User: What surface of this bacterial glyoxalase does the antibody Fv cover?
Target: MTEKKRPSKSHVAFEAKNKKQVDAWYKAALKAGAKDNGGPGYRTEYWPGYYAAFVYDPDGHNIEVVWWDYSKVAKKRK
Starting Fv: VH: QVQLQQSGGGSVKPGGSLKLSCSASGFTISDYIMSWVRQTPEKRLEWVASMDDEGDIDYPDTVKGRFTISRDTVKNIVYLQMSSLRSEDTAMYYCVRTRAPDVYWGQGTTVTVSS VL: DVLLTQTPLSLPVSLGEQASISCRSSQSLLGPFNVNLLEWYLQKPGQSPKLLIYKATDRASGVPDRFSGSGSGTDFTLKISRVEAEDLGIYYCFQLVHLPWTFGGGTKLEIK

Predicted structure:
């Protein structure tokens, strides 16, 4: 996974290989004591096929794992 | 590993119907976008149906209302029900898992529509 | 509908020569995060199409590095640096930015 930082001051995002990696990462993070900041799911308000989960690490940083399903780009937003 | 095994093709007269099957192994079809793509005798490729992991279905206007994509997630099979068939529907039909980089095509099933 | 125009329609080459195939799109294929959502497929004689390039430039697994994709927006190129006999077949570009998804008309690579 390649880390890609956004202009947010405390947000780090990682790209997953598939939806299952996002789900597994989220479950493992909560089990390890991270605080929930958004369970696995599509965020179609961002882009079609944007599948992500979010936690806060112990220092309060927003940590995200995202999977991009580019095959959904042509789909209409609802 | 990943395999898409197709069946159900054949010859029919115009106005007829056929149901194509695509048996998937090595992955769960409801985790992906599954598509049907046909190749005409002139070697043109045309997308004709898709169903995504959320069950959303899309068709091009050329087949809308005549073709129906469906799936059986227990048996891990994707179907294409074709009705009101026309001679221009004559093609090799492929079942495709369309998400790059892991795109997989079935072996193809020939459909011939002729009088 | 997005029209993908491939040139040439037929490309005869000698083994070891470079081949270059063009795909021009009637609309921009630039997708989210500046990713061009154009794919290249090769259909060898008697086989199903197989993915070569995705995101305009990225090689699929197992594709030799003599294949390279380039381009942006509406103009895309597939280049084969040294053609081998196993490269024979029909090459198609494919866009997934707009429904209906559409393919180019194909370019037949032939060895002389």
């Amino acid at each position: 996974m390649t880390e890609k930082k956004r202009p947010s001051k405390s947000h780090v995002a990682f790209e997953a290989k598939n939806k299952k990696q996002v789900d597994a990462w989220y479950k493992a993070a909560l089990k390890a004591g991270a605080k929930d900041n958004g369970g696995p799911g599509y965020r179609t308000e961002y882009w079609p096929g944007y599948y992500a989960a979010f936690v806060y690490d112990p220092d309060g940083h927003n940590i995200e794992v995202v999977w991009w399903d580019y095959s959904k780009v042509a789909k209409k937003r609802k | 590993q990943v395999q898409l095994q197709q069946s159900g093709g054949g010859s029919v007269k115009p106005g007829g119907s056929l149901k194509l099957s695509c048996s998937a192994s090595g992955f769960t079809i409801s985790d992906y976008i599954m598509s049907w793509v046909r190749q005409t005798p002139e070697k043109r490729l045309e997308w004709v149906a898709s169903m995504d992991d959320e069950g959303d279905i899309d068709y091009p206007d050329t087949v809308k209302g005549r073709f129906t994509i469906s799936r059986d997630t227990v048996k891990n099979i994707v179907y294409l029900q074709m009705s009101s068939l026309r001679s221009e529907d004559t093609a090799m039909y492929y079942c495709v898992r369309t998400r790059a980089p892991d795109v997989y095509w079935g072996q193809g099933t020939t459909v011939t529509v002729s009088s | 509908d997005v029209l993908l125009t491939q040139t040439p329609l037929s490309l005869p080459v000698s083994l070891g020569e470079q081949a270059s195939i063009s795909c021009r799109s009637s609309q921009s294929l630039l997708g989210p995060f500046n990713v061009n959502l154009l794919e290249w497929y090769l259909q060898k004689p008697g086989q199903s199409p197989k993915l070569l390039i995705y995101k305009a430039t990225d090689r699929a697994s197992g594709v030799p590095d003599r294949f390279s994709g380039s381009g942006s927006g509406t103009d895309f190129t597939l280049k084969i640096s040294r053609v081998e006999a196993e490269d024979l077949g029909i090459y198609y570009c494919f866009q997934l930015v707009h429904l209906p998804w559409t393919f180019g008309g194909g370019t037949k690579l032939e060895i002389k």

Expert: It covers a lysine-rich helix running from Tyr70 to Lys75, the strand residues Trp67 and Trp68, and nearby Lys19, Tyr42 and Trp47. Target residues have no prefix, while H: and L: mark the antibody's heavy and light chains, each numbered sequentially. All structures and binding outcomes here are computed, not measured.

User: Is H:Asp56→Asn predicted to bind more weakly than the starting design, or more strongly?

Expert: More weakly, the prediction says. This CDR-H2 aspartate only grazes Lys75, and the candidate has no reliable pose. Removing negative charge near a lysine may cost some attraction.

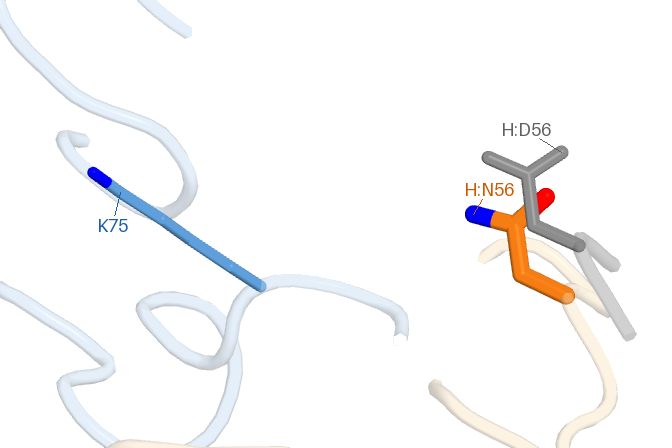
H:Asp56→Asn near Lys75, with the old side chain gray, the new one orange and target residues blue. Throughout, dashed lines are the polar contacts of just the one model drawn; the text goes by what most predictions agree on, which may be fewer bonds.

User: Does combining H:Glu54→Tyr, H:Arg99→Ile and L:Lys55→Arg lose or gain computed affinity?

Expert: It loses predicted affinity. In the starting design, H:Glu54 pairs with Lys72, H:Arg99 pairs with Asp69, and L:Lys55 rests on Tyr70. Neither tyrosine nor isoleucine can form a salt bridge, but with the new pose uncertain, no single substitution takes the blame.

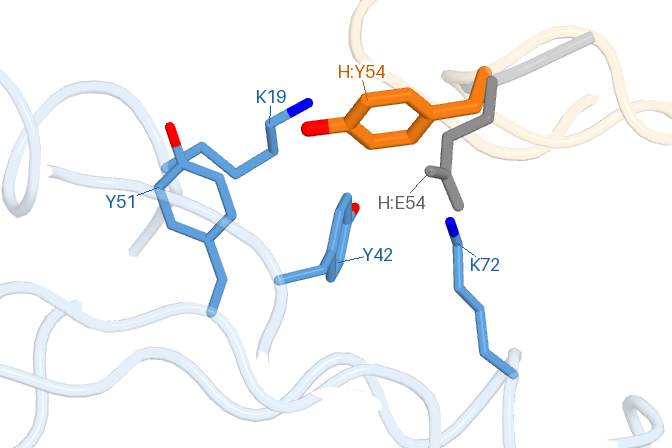
H:Glu54→Tyr laid onto the earlier pose, with Lys19, Tyr42, Tyr51 and Lys72.

User: Are H:Ile33→Gln and L:Val97→Arg expected to make the binder stickier?

Expert: Yes, stickier in the model, and this becomes the current lead. In CDR-H1, isoleucine's packing on Ser71 and Lys72 gives way to a glutamine hydrogen bond with Lys75. In CDR-L3, arginine lies against Val73, which valine hardly reaches. H:Arg99 also gains a hydrogen bond to Trp68's backbone, while H:Asp52 loses its packing on Lys72 and Lys75. A polar amide plausibly suits this lysine-rich face, though either substitution could drive the gain.

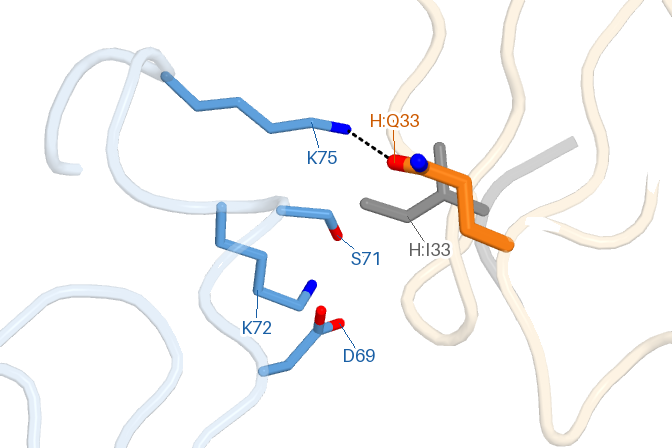
H:Ile33→Gln with Asp69, Ser71, Lys72 and Lys75.

User: Is L:Leu37→Phe with L:Leu96→Ile expected to bind more weakly or more strongly?

Expert: Much more weakly, as modelled. These leucines flank Tyr70, with L:Leu37 also touching Val73 and L:Leu96 touching Ser71. The candidate cannot be placed confidently. Both replacements remain hydrophobic, so shape may be the problem.

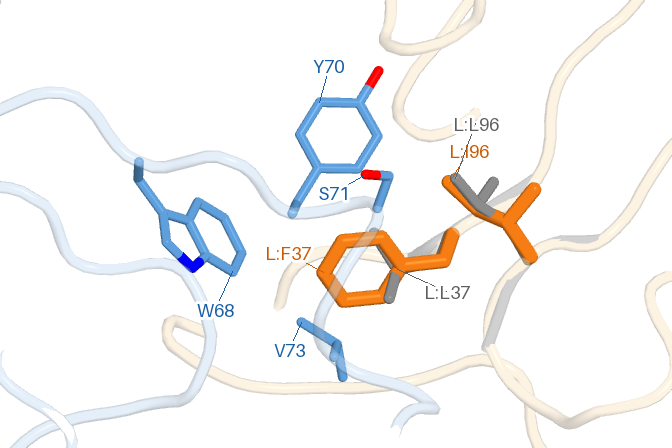
L:Leu37→Phe and L:Leu96→Ile laid onto the earlier pose, with Trp68, Tyr70, Ser71 and Val73.

User: Is modelled affinity lost or gained with H:Asp56→Thr and L:Phe33→Leu?

Expert: Lost, by prediction. In the current lead, H:Asp56 forms a salt bridge with Lys78, and L:Phe33 sits among Trp47, Tyr50 and Trp68. The new contacts are uncertain, but the pair gives up a charge and a ring well suited to that aromatic cluster.

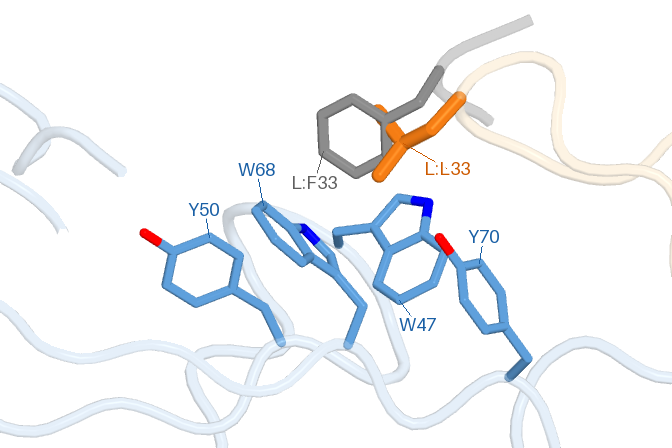
L:Phe33→Leu with Trp47, Tyr50, Trp68 and Tyr70.

User: Does H:Asp53→Glu make it stickier in the model?

Expert: No, it is predicted to be far less sticky. This CDR-H2 aspartate bridges Lys19 and Lys72 and hydrogen-bonds to Tyr42, close to the like-charged Asp69. Glutamate keeps the charge but yields no dependable pose, so its extra length may fit poorly in this particular lead.

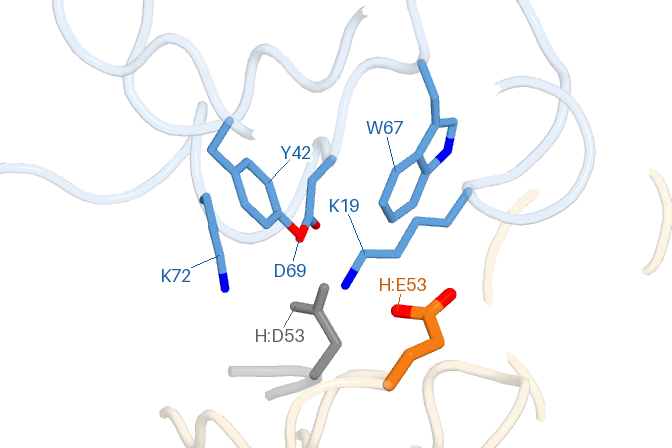
H:Asp53→Glu with Lys19, Tyr42, Trp67, Asp69 and Lys72.

User: Would H:Asp56→Glu, L:Leu37→Met and L:Leu99→Ser weaken or strengthen predicted binding?

Expert: They are expected to weaken it greatly, and the pose is unresolved. They alter the Lys78 salt bridge, the packing on Tyr70 and Val73, and L:Leu99's cover over Ala74 and Lys75. Small, polar serine would replace that cover poorly, though its share of the loss is unknown.

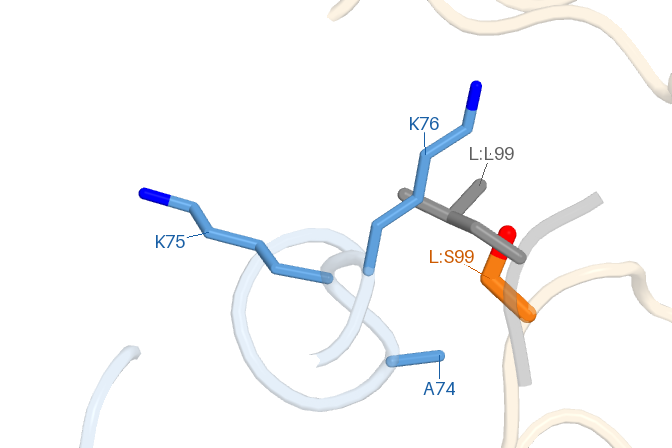
L:Leu99→Ser with Ala74, Lys75 and Lys76.

User: Do H:Gln33→Arg and H:Asp56→Asn lose or gain computed affinity?

Expert: They lose a great deal of predicted affinity, leaving no trustworthy pose. Arginine puts positive charge where glutamine hydrogen-bonds to Lys75, and asparagine removes the charge paired with Lys78. Both could make the lysines less welcoming.

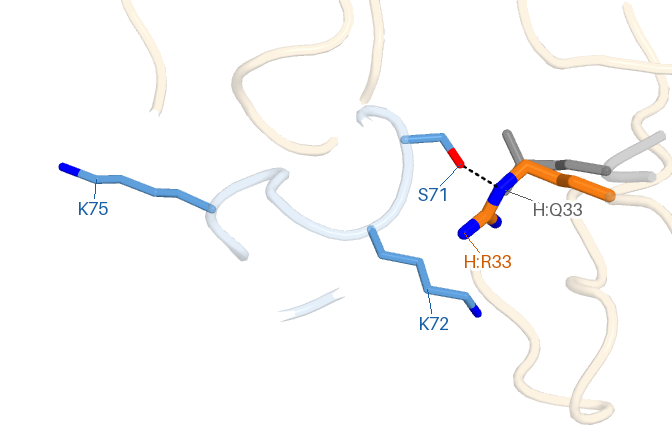
H:Gln33→Arg with Ser71, Lys72 and Lys75.

User: Is it expected to be stickier with H:Asp53→Glu, H:Glu54→Asp and H:Ala100→Thr?

Expert: No, much less sticky in the model, with its placement unclear. The two acids that pair with Lys72 swap lengths, and an alanine skimming Tyr70 grows. H:Asp53→Glu alone already does comparable harm in this lead, so little can be said about the others.

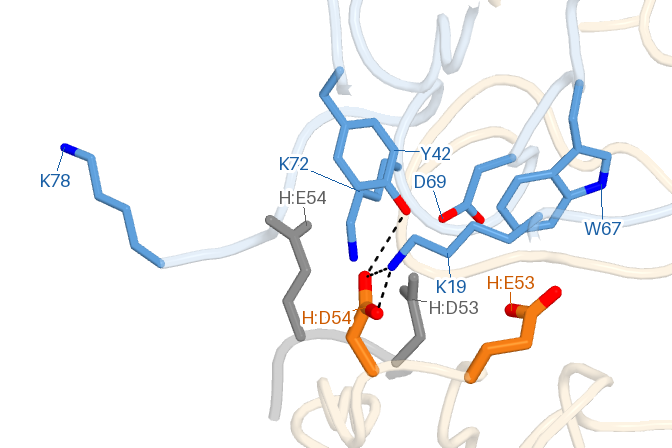
H:Asp53→Glu and H:Glu54→Asp with Lys19, Tyr42, Trp67, Asp69, Lys72 and Lys78.

User: Is L:Pro32→Ile with L:His98→Tyr predicted to bind more weakly or more strongly?

Expert: Far more weakly, as computed. The proline nestles against Trp47, Trp68 and Val73, while the histidine only brushes Ala74. No convincing pose emerges. Proline's rigid ring may shape CDR-L1 for the tryptophans, but its role is not isolated.

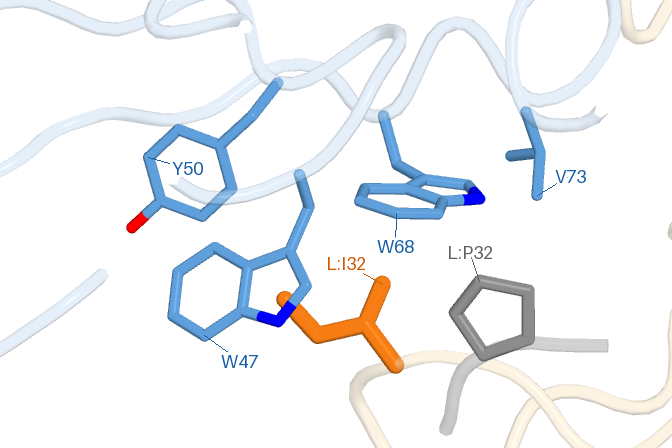
L:Pro32→Ile with Trp47, Tyr50, Trp68 and Val73.

User: Does H:Asp56→Asn alone lose or gain modelled affinity against the current lead?

Expert: It loses heavily in the prediction, and the pose becomes uncertain. Asparagine is similar in size but cannot keep the Lys78 salt bridge, which suggests that this lead relies on the charge.

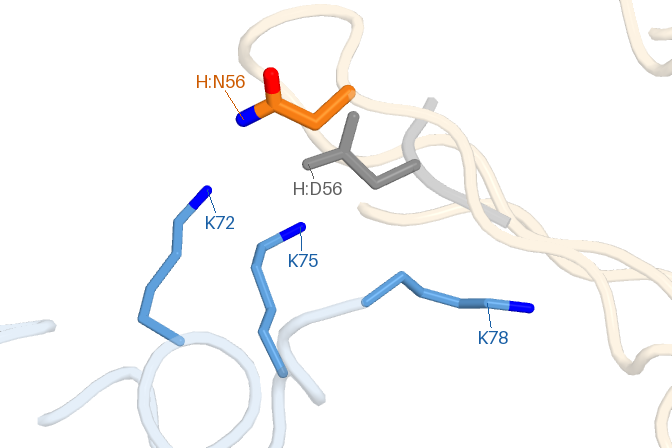
H:Asp56→Asn with Lys72, Lys75 and Lys78.

User: Is H:Glu54→Leu predicted to make it stickier?

Expert: No, about equally sticky as modelled, so the current lead stays. Leucine gives up the Lys72 salt bridge but packs on both Lys72 and Tyr42, while H:Asp53 loses its packing on Lys19 and Tyr42. Nonpolar contact apparently can stand in for charge at H:54.

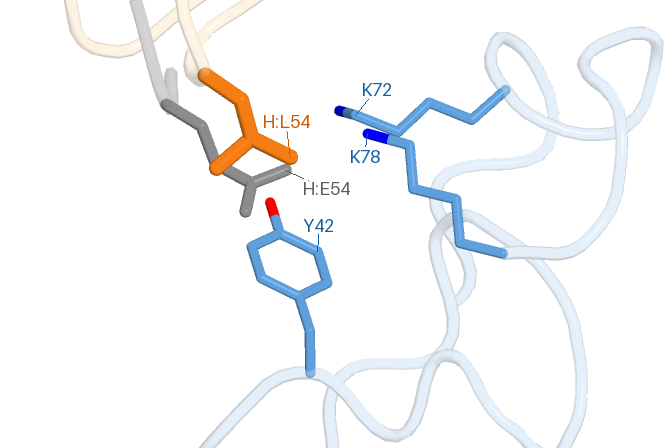
H:Glu54→Leu with Tyr42, Lys72 and Lys78.

User: Is H:Asp53→Ser expected to bind more weakly or more strongly?

Expert: Much more weakly, by prediction, with no settled pose. Serine can hydrogen-bond, but it is shorter and neutral, so the salt bridges to Lys19 and Lys72 are probably what it misses.

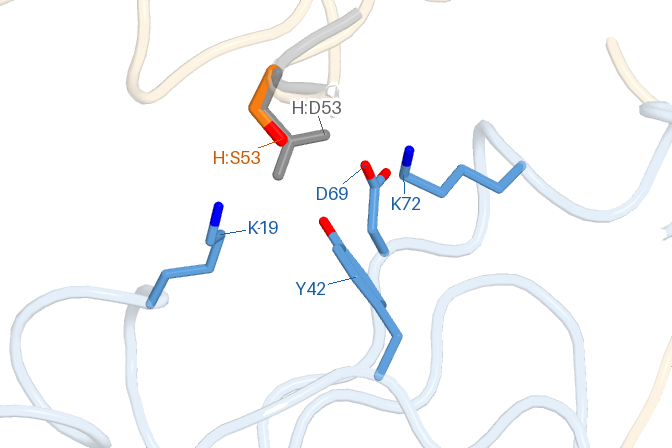
H:Asp53→Ser laid onto the earlier pose, with Lys19, Tyr42, Asp69 and Lys72.

User: Do H:Asp56→Asn, H:Arg99→Glu and L:Tyr54→Ile together lose or gain computed affinity?

Expert: They gain predicted affinity and become the current lead. H:Asn56 makes no stable contact. In CDR-H3, H:Glu99 still touches Trp67 but drops arginine's contacts with Tyr70 and Trp68's backbone. The framework residue L:Ile54 packs on Tyr70, which the tyrosine scarcely meets. Elsewhere, H:Ala100 settles on Tyr70 and H:Ser50 hydrogen-bonds to Lys75, though H:Asp52 loses its Lys75 salt bridge.

Since H:Asp56→Asn alone hurts earlier designs, its partners probably compensate, perhaps through closer Tyr70 packing or a charge better matched to the lysines.

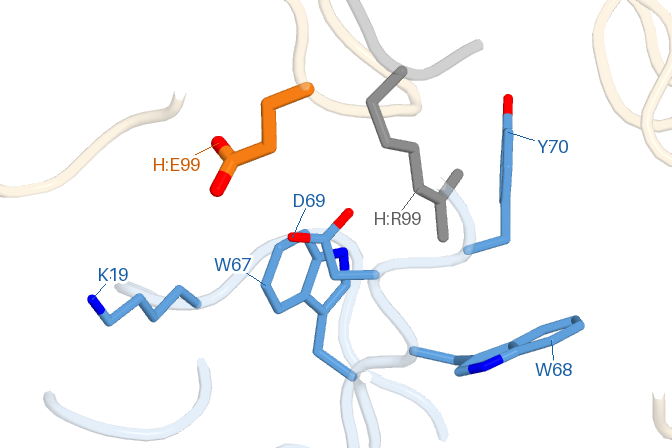
H:Arg99→Glu with Lys19, Trp67, Trp68, Asp69 and Tyr70.

User: Do H:Asp31→Ser and H:Asp53→Leu make it stickier in the model?

Expert: No, far less sticky in the prediction, and the pose is doubtful. H:Asp31 pairs with Lys20, and H:Asp53 with Lys19 and Lys72. Neutralizing both likely leaves those lysines short of partners.

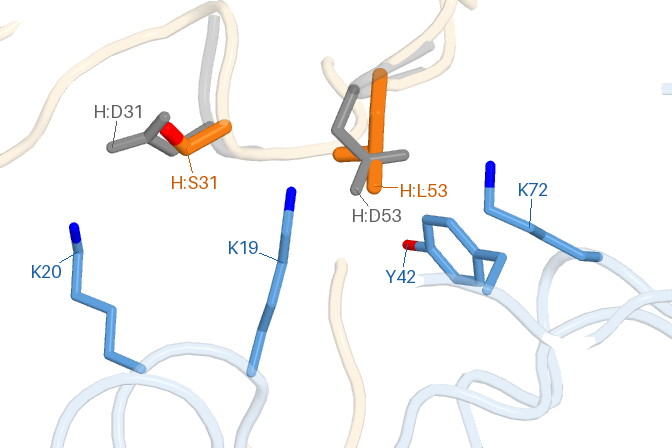
H:Asp53→Leu and H:Asp31→Ser laid onto the earlier pose, with Lys19, Lys20, Tyr42 and Lys72.

User: Is H:Asp53→Glu predicted to bind more weakly or more strongly than the current lead?

Expert: More strongly, as modelled, and it is carried forward. Glutamate keeps aspartate's bonds to Lys19, Lys72 and Tyr42. Around it, H:Asp31 and H:Tyr32 shift from Lys20 to Lys19, and H:Glu99 gains a Lys19 salt bridge, while H:Asp52 loses one with Lys72. The same substitution hurts the previous lead, so the preferred length seems to depend on the neighbors, possibly on having glutamate at H:99.

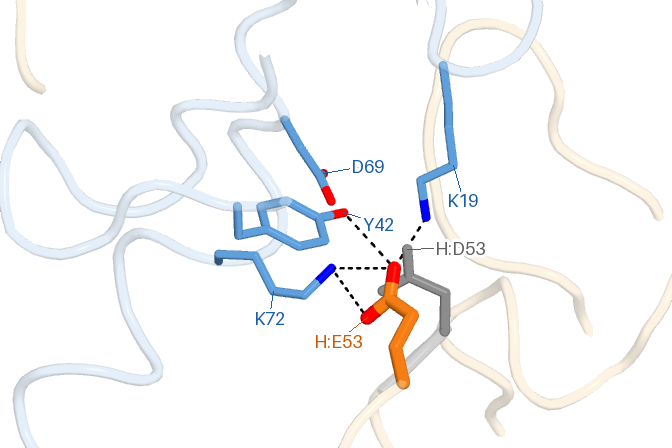
H:Asp53→Glu with Lys19, Tyr42, Asp69 and Lys72.

User: Is computed affinity lost or gained with H:Glu53→Gly and L:Val35→Ile?

Expert: Much is lost, by prediction, and no clear pose remains. Glycine removes the side chain linking Lys19, Lys72 and Tyr42, while isoleucine adds bulk where valine meets Trp68. Glycine is the likelier cause, given serine's result there.

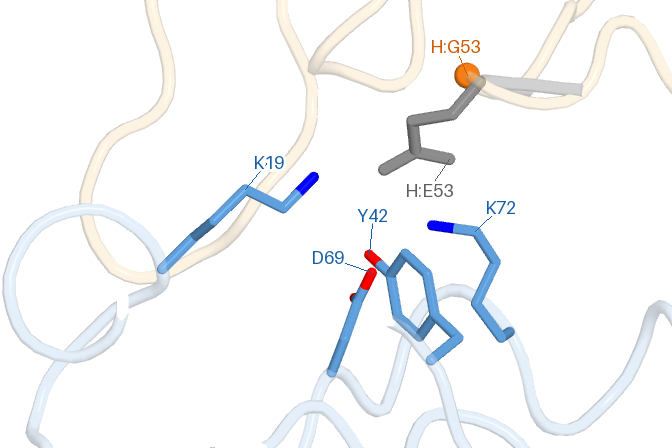
H:Glu53→Gly laid onto the earlier pose, with Lys19, Tyr42, Asp69 and Lys72.

User: Which design is best overall?

Expert: The one carrying H:Ile33→Gln, H:Asp53→Glu, H:Asp56→Asn, H:Arg99→Glu, L:Tyr54→Ile and L:Val97→Arg. It is predicted to bind far better than the start, with moderate confidence in its interface.
Final Fv: VH: QVQLQQSGGGSVKPGGSLKLSCSASGFTISDYQMSWVRQTPEKRLEWVASMDEEGNIDYPDTVKGRFTISRDTVKNIVYLQMSSLRSEDTAMYYCVRTEAPDVYWGQGTTVTVSS VL: DVLLTQTPLSLPVSLGEQASISCRSSQSLLGPFNVNLLEWYLQKPGQSPKLLIIKATDRASGVPDRFSGSGSGTDFTLKISRVEAEDLGIYYCFQLRHLPWTFGGGTKLEIK

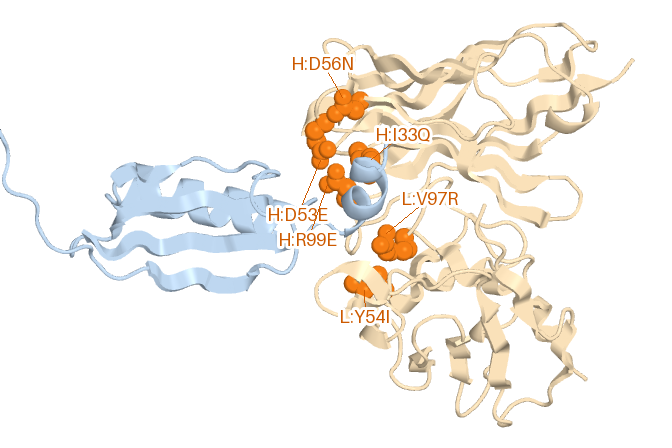
The final complex, with the target pale blue, the binder pale orange and side chains that differ from the start as orange spheres.

User: What does this target want from a binder?

Expert: The predictions favor an acidic, polar heavy chain facing the lysines. H:53 needs a carboxylate between Lys19 and Lys72, with its length matched to its surroundings. In the best design, H:Glu99 reaches the same lysines despite nearby Asp69, while H:Gln33, H:Ser50 and H:Asp58 hold Lys75.

On the light chain, they favor keeping the nonpolar shapes: L:Pro32, L:Phe33 and L:Val35 against Trp68, L:Leu37 and L:Leu96 around Tyr70, and L:Leu99 over Ala74 and Lys75. That evidence is less direct, because these positions change only in combinations.

They argue against neutral residues at H:53, against removing H:Asp56's charge without compensation, and more tentatively against arginine at H:33. A substitution's effect can reverse once its neighbors change.